The target, an archaeal DUF3303 domain-containing protein, poses a problem of mixed chemistry. Its site sets aromatic and aliphatic side chains beside basic residues and polar strand positions, so a binder must cover greasy surface while finding partners for polar groups. Every structure and binding outcome here comes from computer prediction, not laboratory measurement.

Target sequence: MMAIMFFAYKELSEEEEEQAGKEWDELLEKLPEGIEITTVDHAFGTEYNGFLIIEAADFQTYLRFWKSLKDDIRWYVSRTRTIIGTER

Starting binder: SNLSPADEAAQTALFNRYRAQLEAIVAAAGGGLPDYRPIVRVLREIARLYGVEPQVTDEHWEELVRELRRERVRSVEEAFIHFTIFLDRYVQ

Folding the sequences together gives this model.
């Protein structure tokens, strides 16, 4: 299954931005089995700052990851919006 | 948040039991439209299993019932798609 998660940053200091980027890099190094992510940091034509393309092996793998992701990013991401698709 | 291997196994076992309940509800429809209120009741238990249910109001759950009915959802996979979008809409 495939998800596109748009995200918007909170207002952060330079130090907070650096810490968030570091934590994001660490998260990408420890992705659970069955999860692949493409990160787009700068999006144009939307109110969101960027988006993730998330490929998940199945729904349970996605839901567990989604919960963990939301918990991890909540301190620097103010909101998300997700659309879900399946390949033809 | 990292669960222990034992806690992940317990979560998976409960998820599979809830999935089996959803499959039974869909099967009872015999190829027709299932009863969406029982489906949403089980989806609400899945939300509790993952610790996100308290962020969602009874009115939001009623919205999910109406959404599944409007979209004429006929499979557990389709129900999970709508449920995932619904959770992202209302869970911070």

The starting binder meets the target mainly through helices 1, 2 and 4. Each design edits the parent sequence, the best so far, and is compared with it. Edited positions always belong to the binder.

## Design 1

Problem. Q11 in helix 1 hydrogen-bonds to target R64, and I81 in helix 4 rests against target I84. What follows from Q to W at position 11 and I to E at position 81?

Solution. Predicted affinity is lower. W11 finds no stable partner, and binder T12 also loses its bond to R64. E81 still meets target I84, but probably pays for placing charge against hydrocarbon.

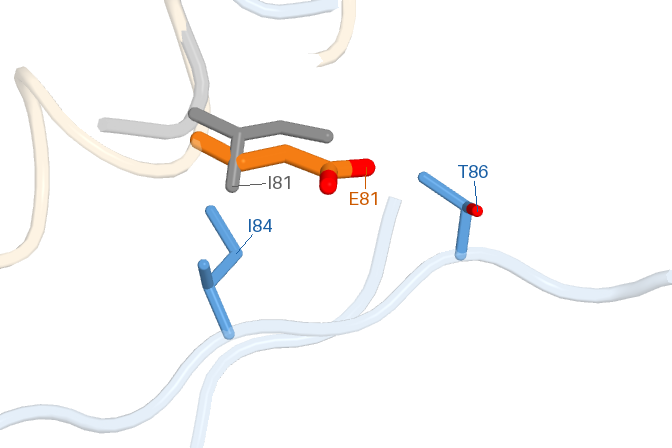
I to E at position 81 near target I84 and T86, with the old side chain gray, the new one orange and target residues blue. Only one of the repeated predictions is pictured each time, with dashes for its possible hydrogen bonds; the text goes by what most predictions agree on, which may be fewer bonds.

## Design 2

Problem. F80 in helix 4 contacts target F59, while terminal Q92 grazes target K70 and R74. How do F to V at position 80 and Q to N at position 92 fare?

Solution. The modelled interaction gets stronger, and both edits are kept. V80 retains F59, and N92 makes a backbone hydrogen bond with R74. Binder I81 replaces F15 and F83 against F59, suggesting that the smaller valine lets the helix resettle.

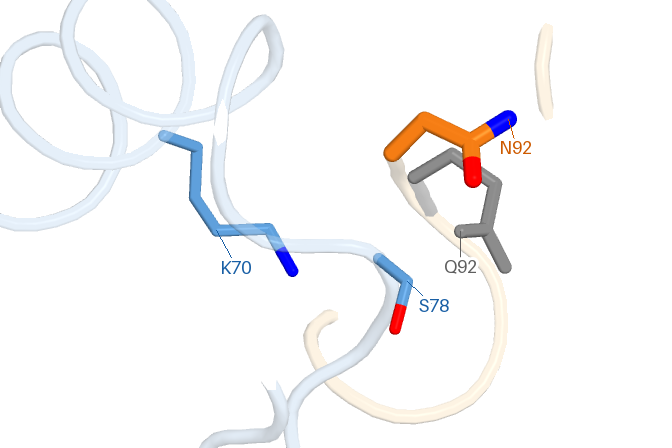
Q to N at position 92, with target K70 and S78.

## Design 3

Problem. In helix 1, Q11 bonds to target R64 and F15 lies against target Q60. What about Q to F at position 11 and F to Q at position 15?

Solution. Predicted binding is greatly reduced, with no reliable pose. Exchanging the polar and aromatic side chains plausibly costs both a hydrogen bond and surface coverage.

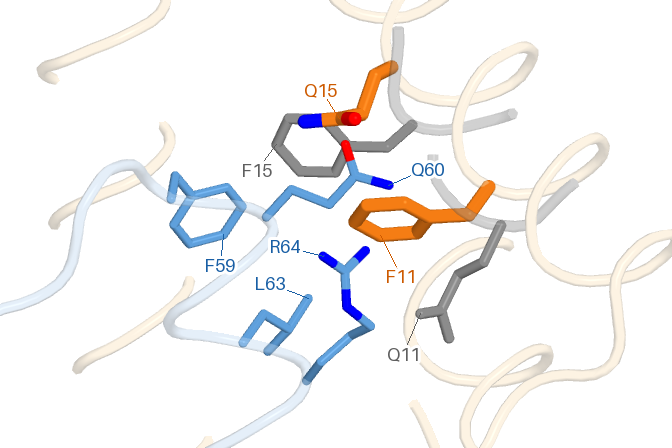
Q to F at position 11 and F to Q at position 15, with target F59, Q60, L63 and R64.

## Design 4

Problem. Binder E8 contacts target R64, F15 contacts target Q60, and loop residue G51 skims target K67. What comes of E to Q at position 8, F to Y at position 15 and G to D at position 51?

Solution. This design ranks lower. Q8 only brushes R64, while the other contacts persist, leaving the loss largely unexplained. The loop may need glycine's flexibility.

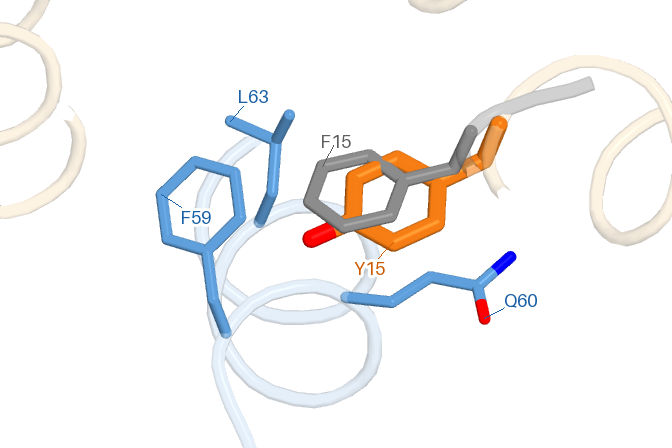
F to Y at position 15, with target F59, Q60 and L63.

## Design 5

Problem. I46 in helix 2 lightly touches target L63, and L87 in helix 4 sits against target W66. How do I to V at position 46 and L to F at position 87 affect binding?

Solution. Predicted affinity is far lower, and placement becomes uncertain. Phenylalanine may crowd W66, or valine may loosen the binder's core.

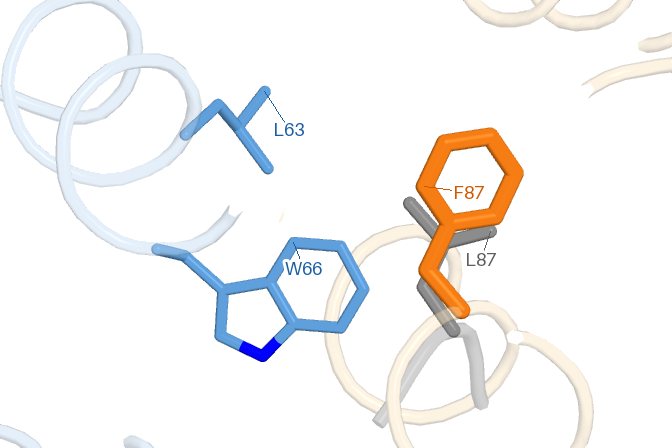
L to F at position 87, with target L63 and W66.

## Design 6

Problem. Y50 in helix 2 covers target L63 and R64. Loop residue V91 contacts target W66 and makes a backbone bond with target K70. What do Y to R at position 50 and V to S at position 91 do?

Solution. The modelled interaction gets much weaker, with no dependable pose. Both edits remove hydrophobic surface, and the new arginine may repel R64.

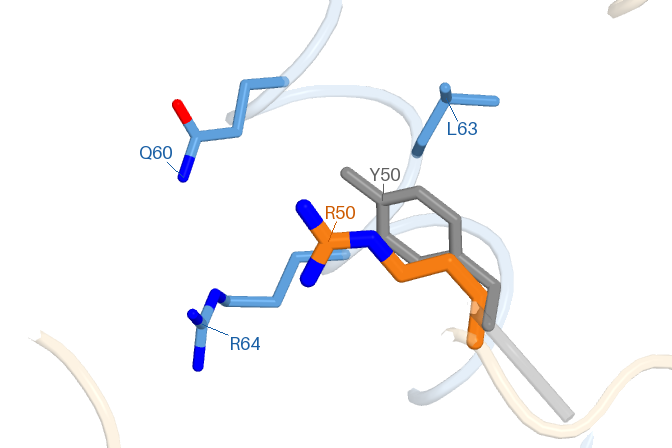
Y to R at position 50, with target Q60, L63 and R64.

## Design 7

Problem. L87 contacts target W66. Its helix 4 neighbour D88 hydrogen-bonds to target W66, T80 and T82 and the backbone of R81 and T82, and forms a salt bridge with K70. What follows from L to P at position 87 and D to H at position 88?

Solution. The pair is expected to reduce affinity sharply, and no trustworthy complex emerges. Proline probably disrupts the helix, while histidine lacks aspartate's negative charge.

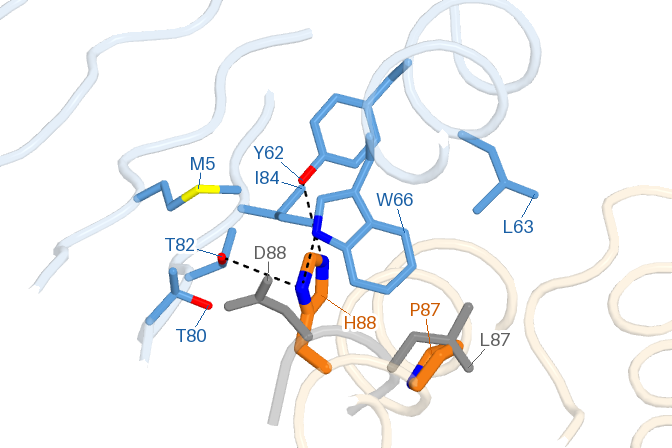
L to P at position 87 and D to H at position 88, with target W66, T80 and T82.

## Design 8

Problem. Y50 covers target L63 and R64, while T84 in helix 4 meets target Y62, L63 and I84. How do Y to F at position 50 and T to L at position 84 fare?

Solution. Predicted binding is improved, giving a new parent sequence. F50 keeps the same partners, L84 adds target F59, and binder E77 also reaches F59. Leucine plausibly suits this greasy patch better than threonine, though neither edit is tested alone.

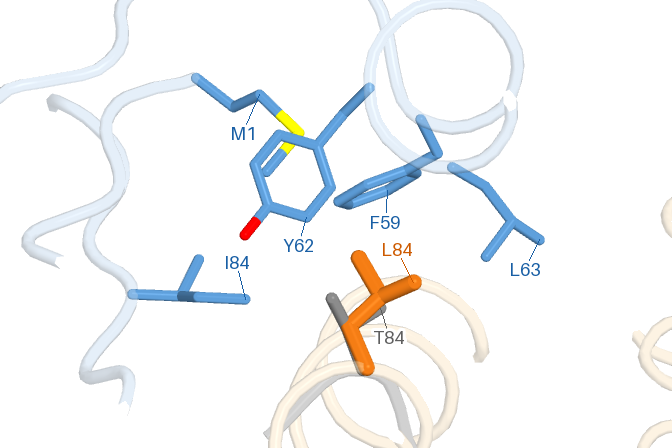
T to L at position 84, with target F59, Y62, L63 and I84.

## Design 9

Problem. Q11 bonds to target R64, and I81 touches target F59 and I84. What about Q to E at position 11 and I to F at position 81?

Solution. The design ranks lower. E11 gains a salt bridge with R64, but binder E8 loses that residue. F81 leaves F59 for target M1 and T86 while keeping I84, so its bulk may shift the interface.

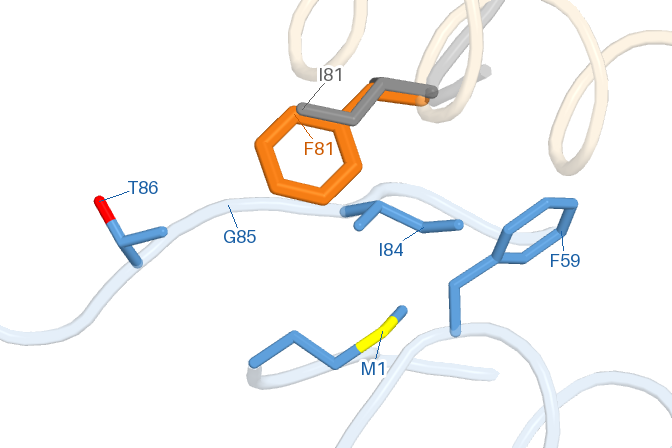
I to F at position 81, with target M1, F59, I84 and T86.

## Design 10

Problem. E77 in helix 4 touches target F59, and D88 holds its polar network. What comes of E to I at position 77 and D to E at position 88?

Solution. Predicted affinity is much lower. I77 makes no lasting contact. E88 keeps the salt bridge and side-chain bonds but loses the bond to target T82's backbone. Binder L84 also loses target L63, suggesting that the longer acid displaces the helix.

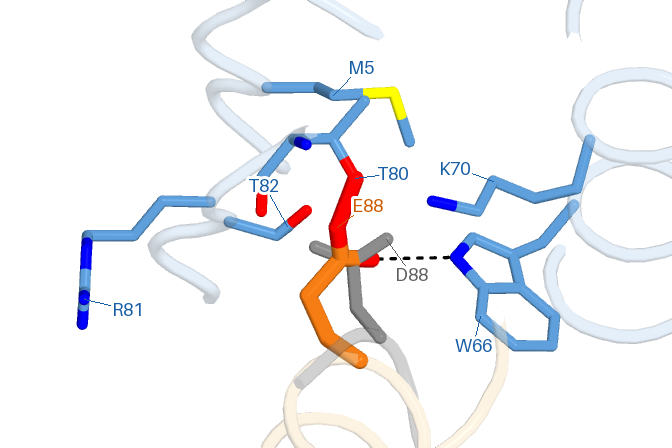
D to E at position 88, with target W66, K70, T80 and T82.

## Design 11

Problem. T12 in helix 1 grazes target Q60 and R64, while D88 bonds to target W66, K70, T80 and T82. What do T to L at position 12 and D to Y at position 88 do?

Solution. Predicted binding is greatly reduced, leaving no credible pose. A bulky, neutral ring probably cannot replace the compact carboxylate.

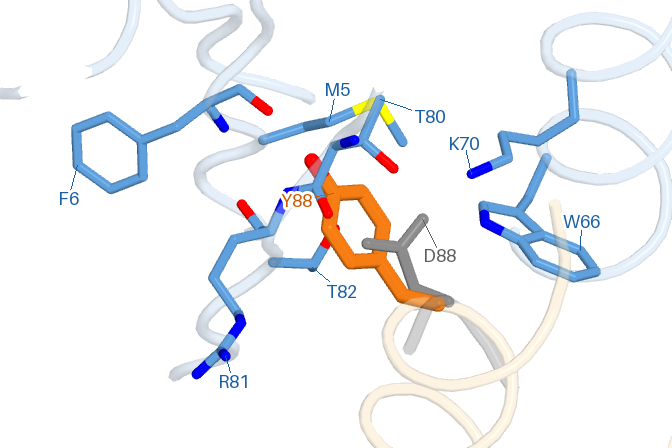
D to Y at position 88, laid onto the parent's pose, with target W66, K70, T80 and T82.

## Design 12

Problem. E59 in helix 3 has no stable target partner, while L84 contacts target F59, Y62, L63 and I84. How do E to A at position 59 and L to I at position 84 fare?

Solution. Predicted binding is essentially unchanged, so the parent sequence stays. A59 also lacks a partner, and isoleucine keeps leucine's contacts, suggesting that either shape fits.

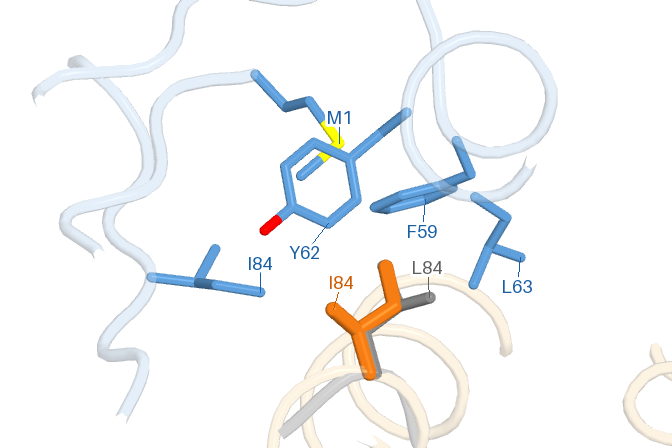
L to I at position 84, with target F59, Y62, L63 and I84.

## Design 13

Problem. F50 covers target L63 and R64, and L84 fills the hydrophobic patch. What follows from F to Y at position 50 and L to A at position 84?

Solution. The modelled interaction gets weaker. Y50 keeps both partners, but A84 reaches only target F59, probably leaving the patch underfilled.

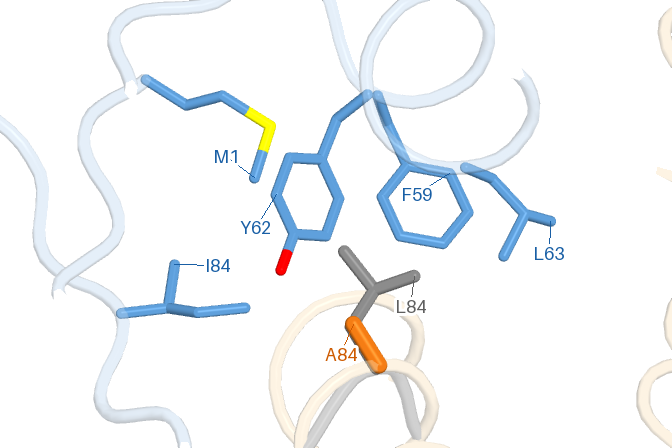
L to A at position 84, with target F59, Y62, L63 and I84.

## Design 14

Problem. E8 touches target R64, F50 covers target L63 and R64, and E62 in helix 3 has no lasting target contact. What about E to Q at position 8, F to Y at position 50 and E to R at position 62?

Solution. Together they are expected to enhance affinity, and all are carried forward. Q8 adds a backbone hydrogen bond with R64, Y50 keeps its partners, and R62 remains unengaged. The bond may help, but the first two edits also appear in lower-ranking designs, so credit is uncertain.

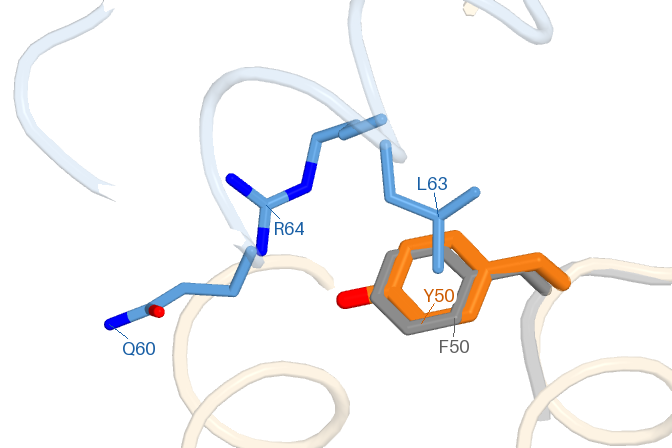
F to Y at position 50, with target Q60, L63 and R64.

## Design 15

Problem. I85 in helix 4 leans on target I84, and D88 holds its polar network. How do I to T at position 85 and D to N at position 88 fare?

Solution. This design ranks far lower. T85 scarcely reaches I84, and N88 retains only the hydrogen bond to target W66, losing the K70 salt bridge. Matching aspartate's size without its charge appears insufficient, though threonine may share the blame.

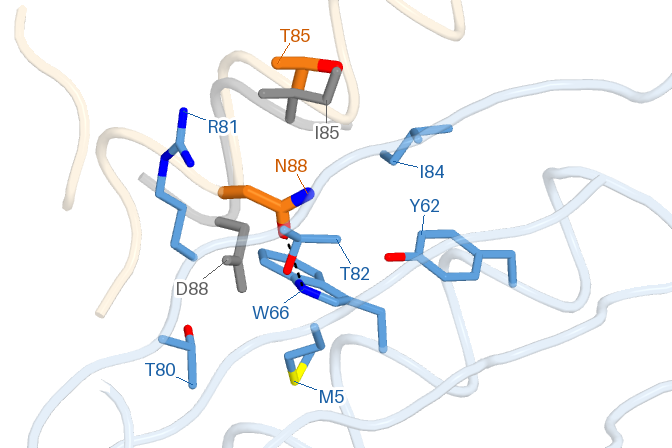
I to T at position 85 and D to N at position 88, with target W66, T80, T82 and I84.

## Design 16

Problem. L84 fills the hydrophobic patch, and V91 meets target W66 and K70. What comes of L to M at position 84 and V to W at position 91?

Solution. Predicted affinity is lower. M84 trades target L63 for M1. W91 adds target K67 but loses the backbone bond with K70, and binder D88 loses its bond to W66. The larger ring may disturb that network.

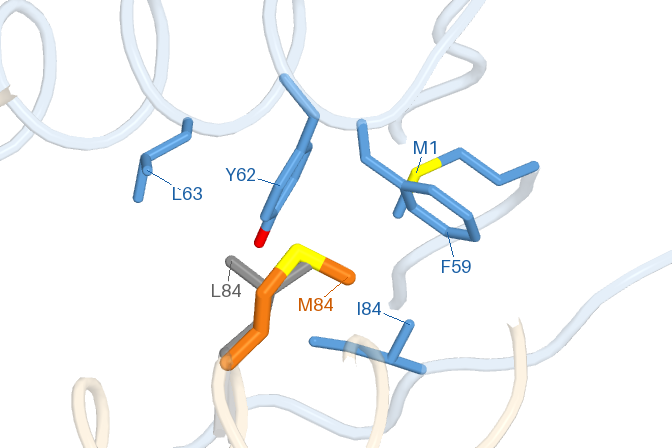
L to M at position 84, with target M1, F59, Y62, L63 and I84.

## What the target wants

Design 14 is best overall, ranking far above the start with a confidently predicted interface. It differs from the start by Q8, R62, V80, L84 and N92.

Final binder: SNLSPADQAAQTALFNRYRAQLEAIVAAAGGGLPDYRPIVRVLREIARLYGVEPQVTDEHWRELVRELRRERVRSVEEAVIHFLIFLDRYVN

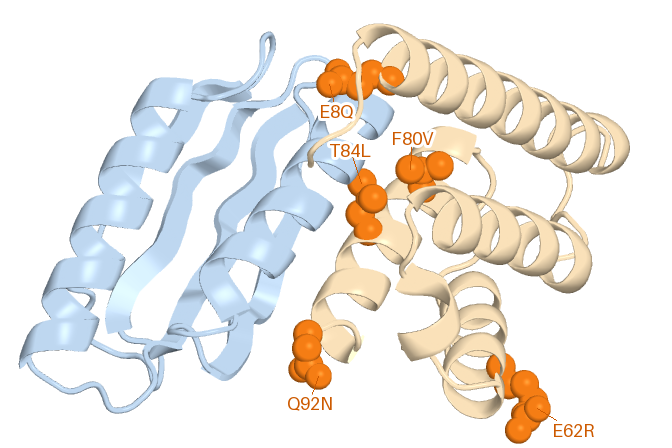
The final complex, with the target pale blue, the binder pale orange and side chains differing from the start as orange spheres.

The predictions favor a helix 4 combining aliphatic contacts with a compact acid. Binder D88 links target W66, K70 and the T80 to T82 strand, and every design replacing it ranks far lower, though always with another edit. Leucine or isoleucine at position 84 covers target F59, Y62, L63 and I84, supported by binder V80, I81 and I85. Binder L87 and V91 flank target W66.

Around target R64, the predictions favor neutral hydrogen-bonding residues at binder positions 8, 11 and 12 and an aromatic ring at 50, with F15 against target F59 and Q60. They disfavor alanine at 84, charge at 50 or 81, proline in helix 4, and aromatic bulk at 11, 81, 87 or 91, although each of these is inferred from combined edits.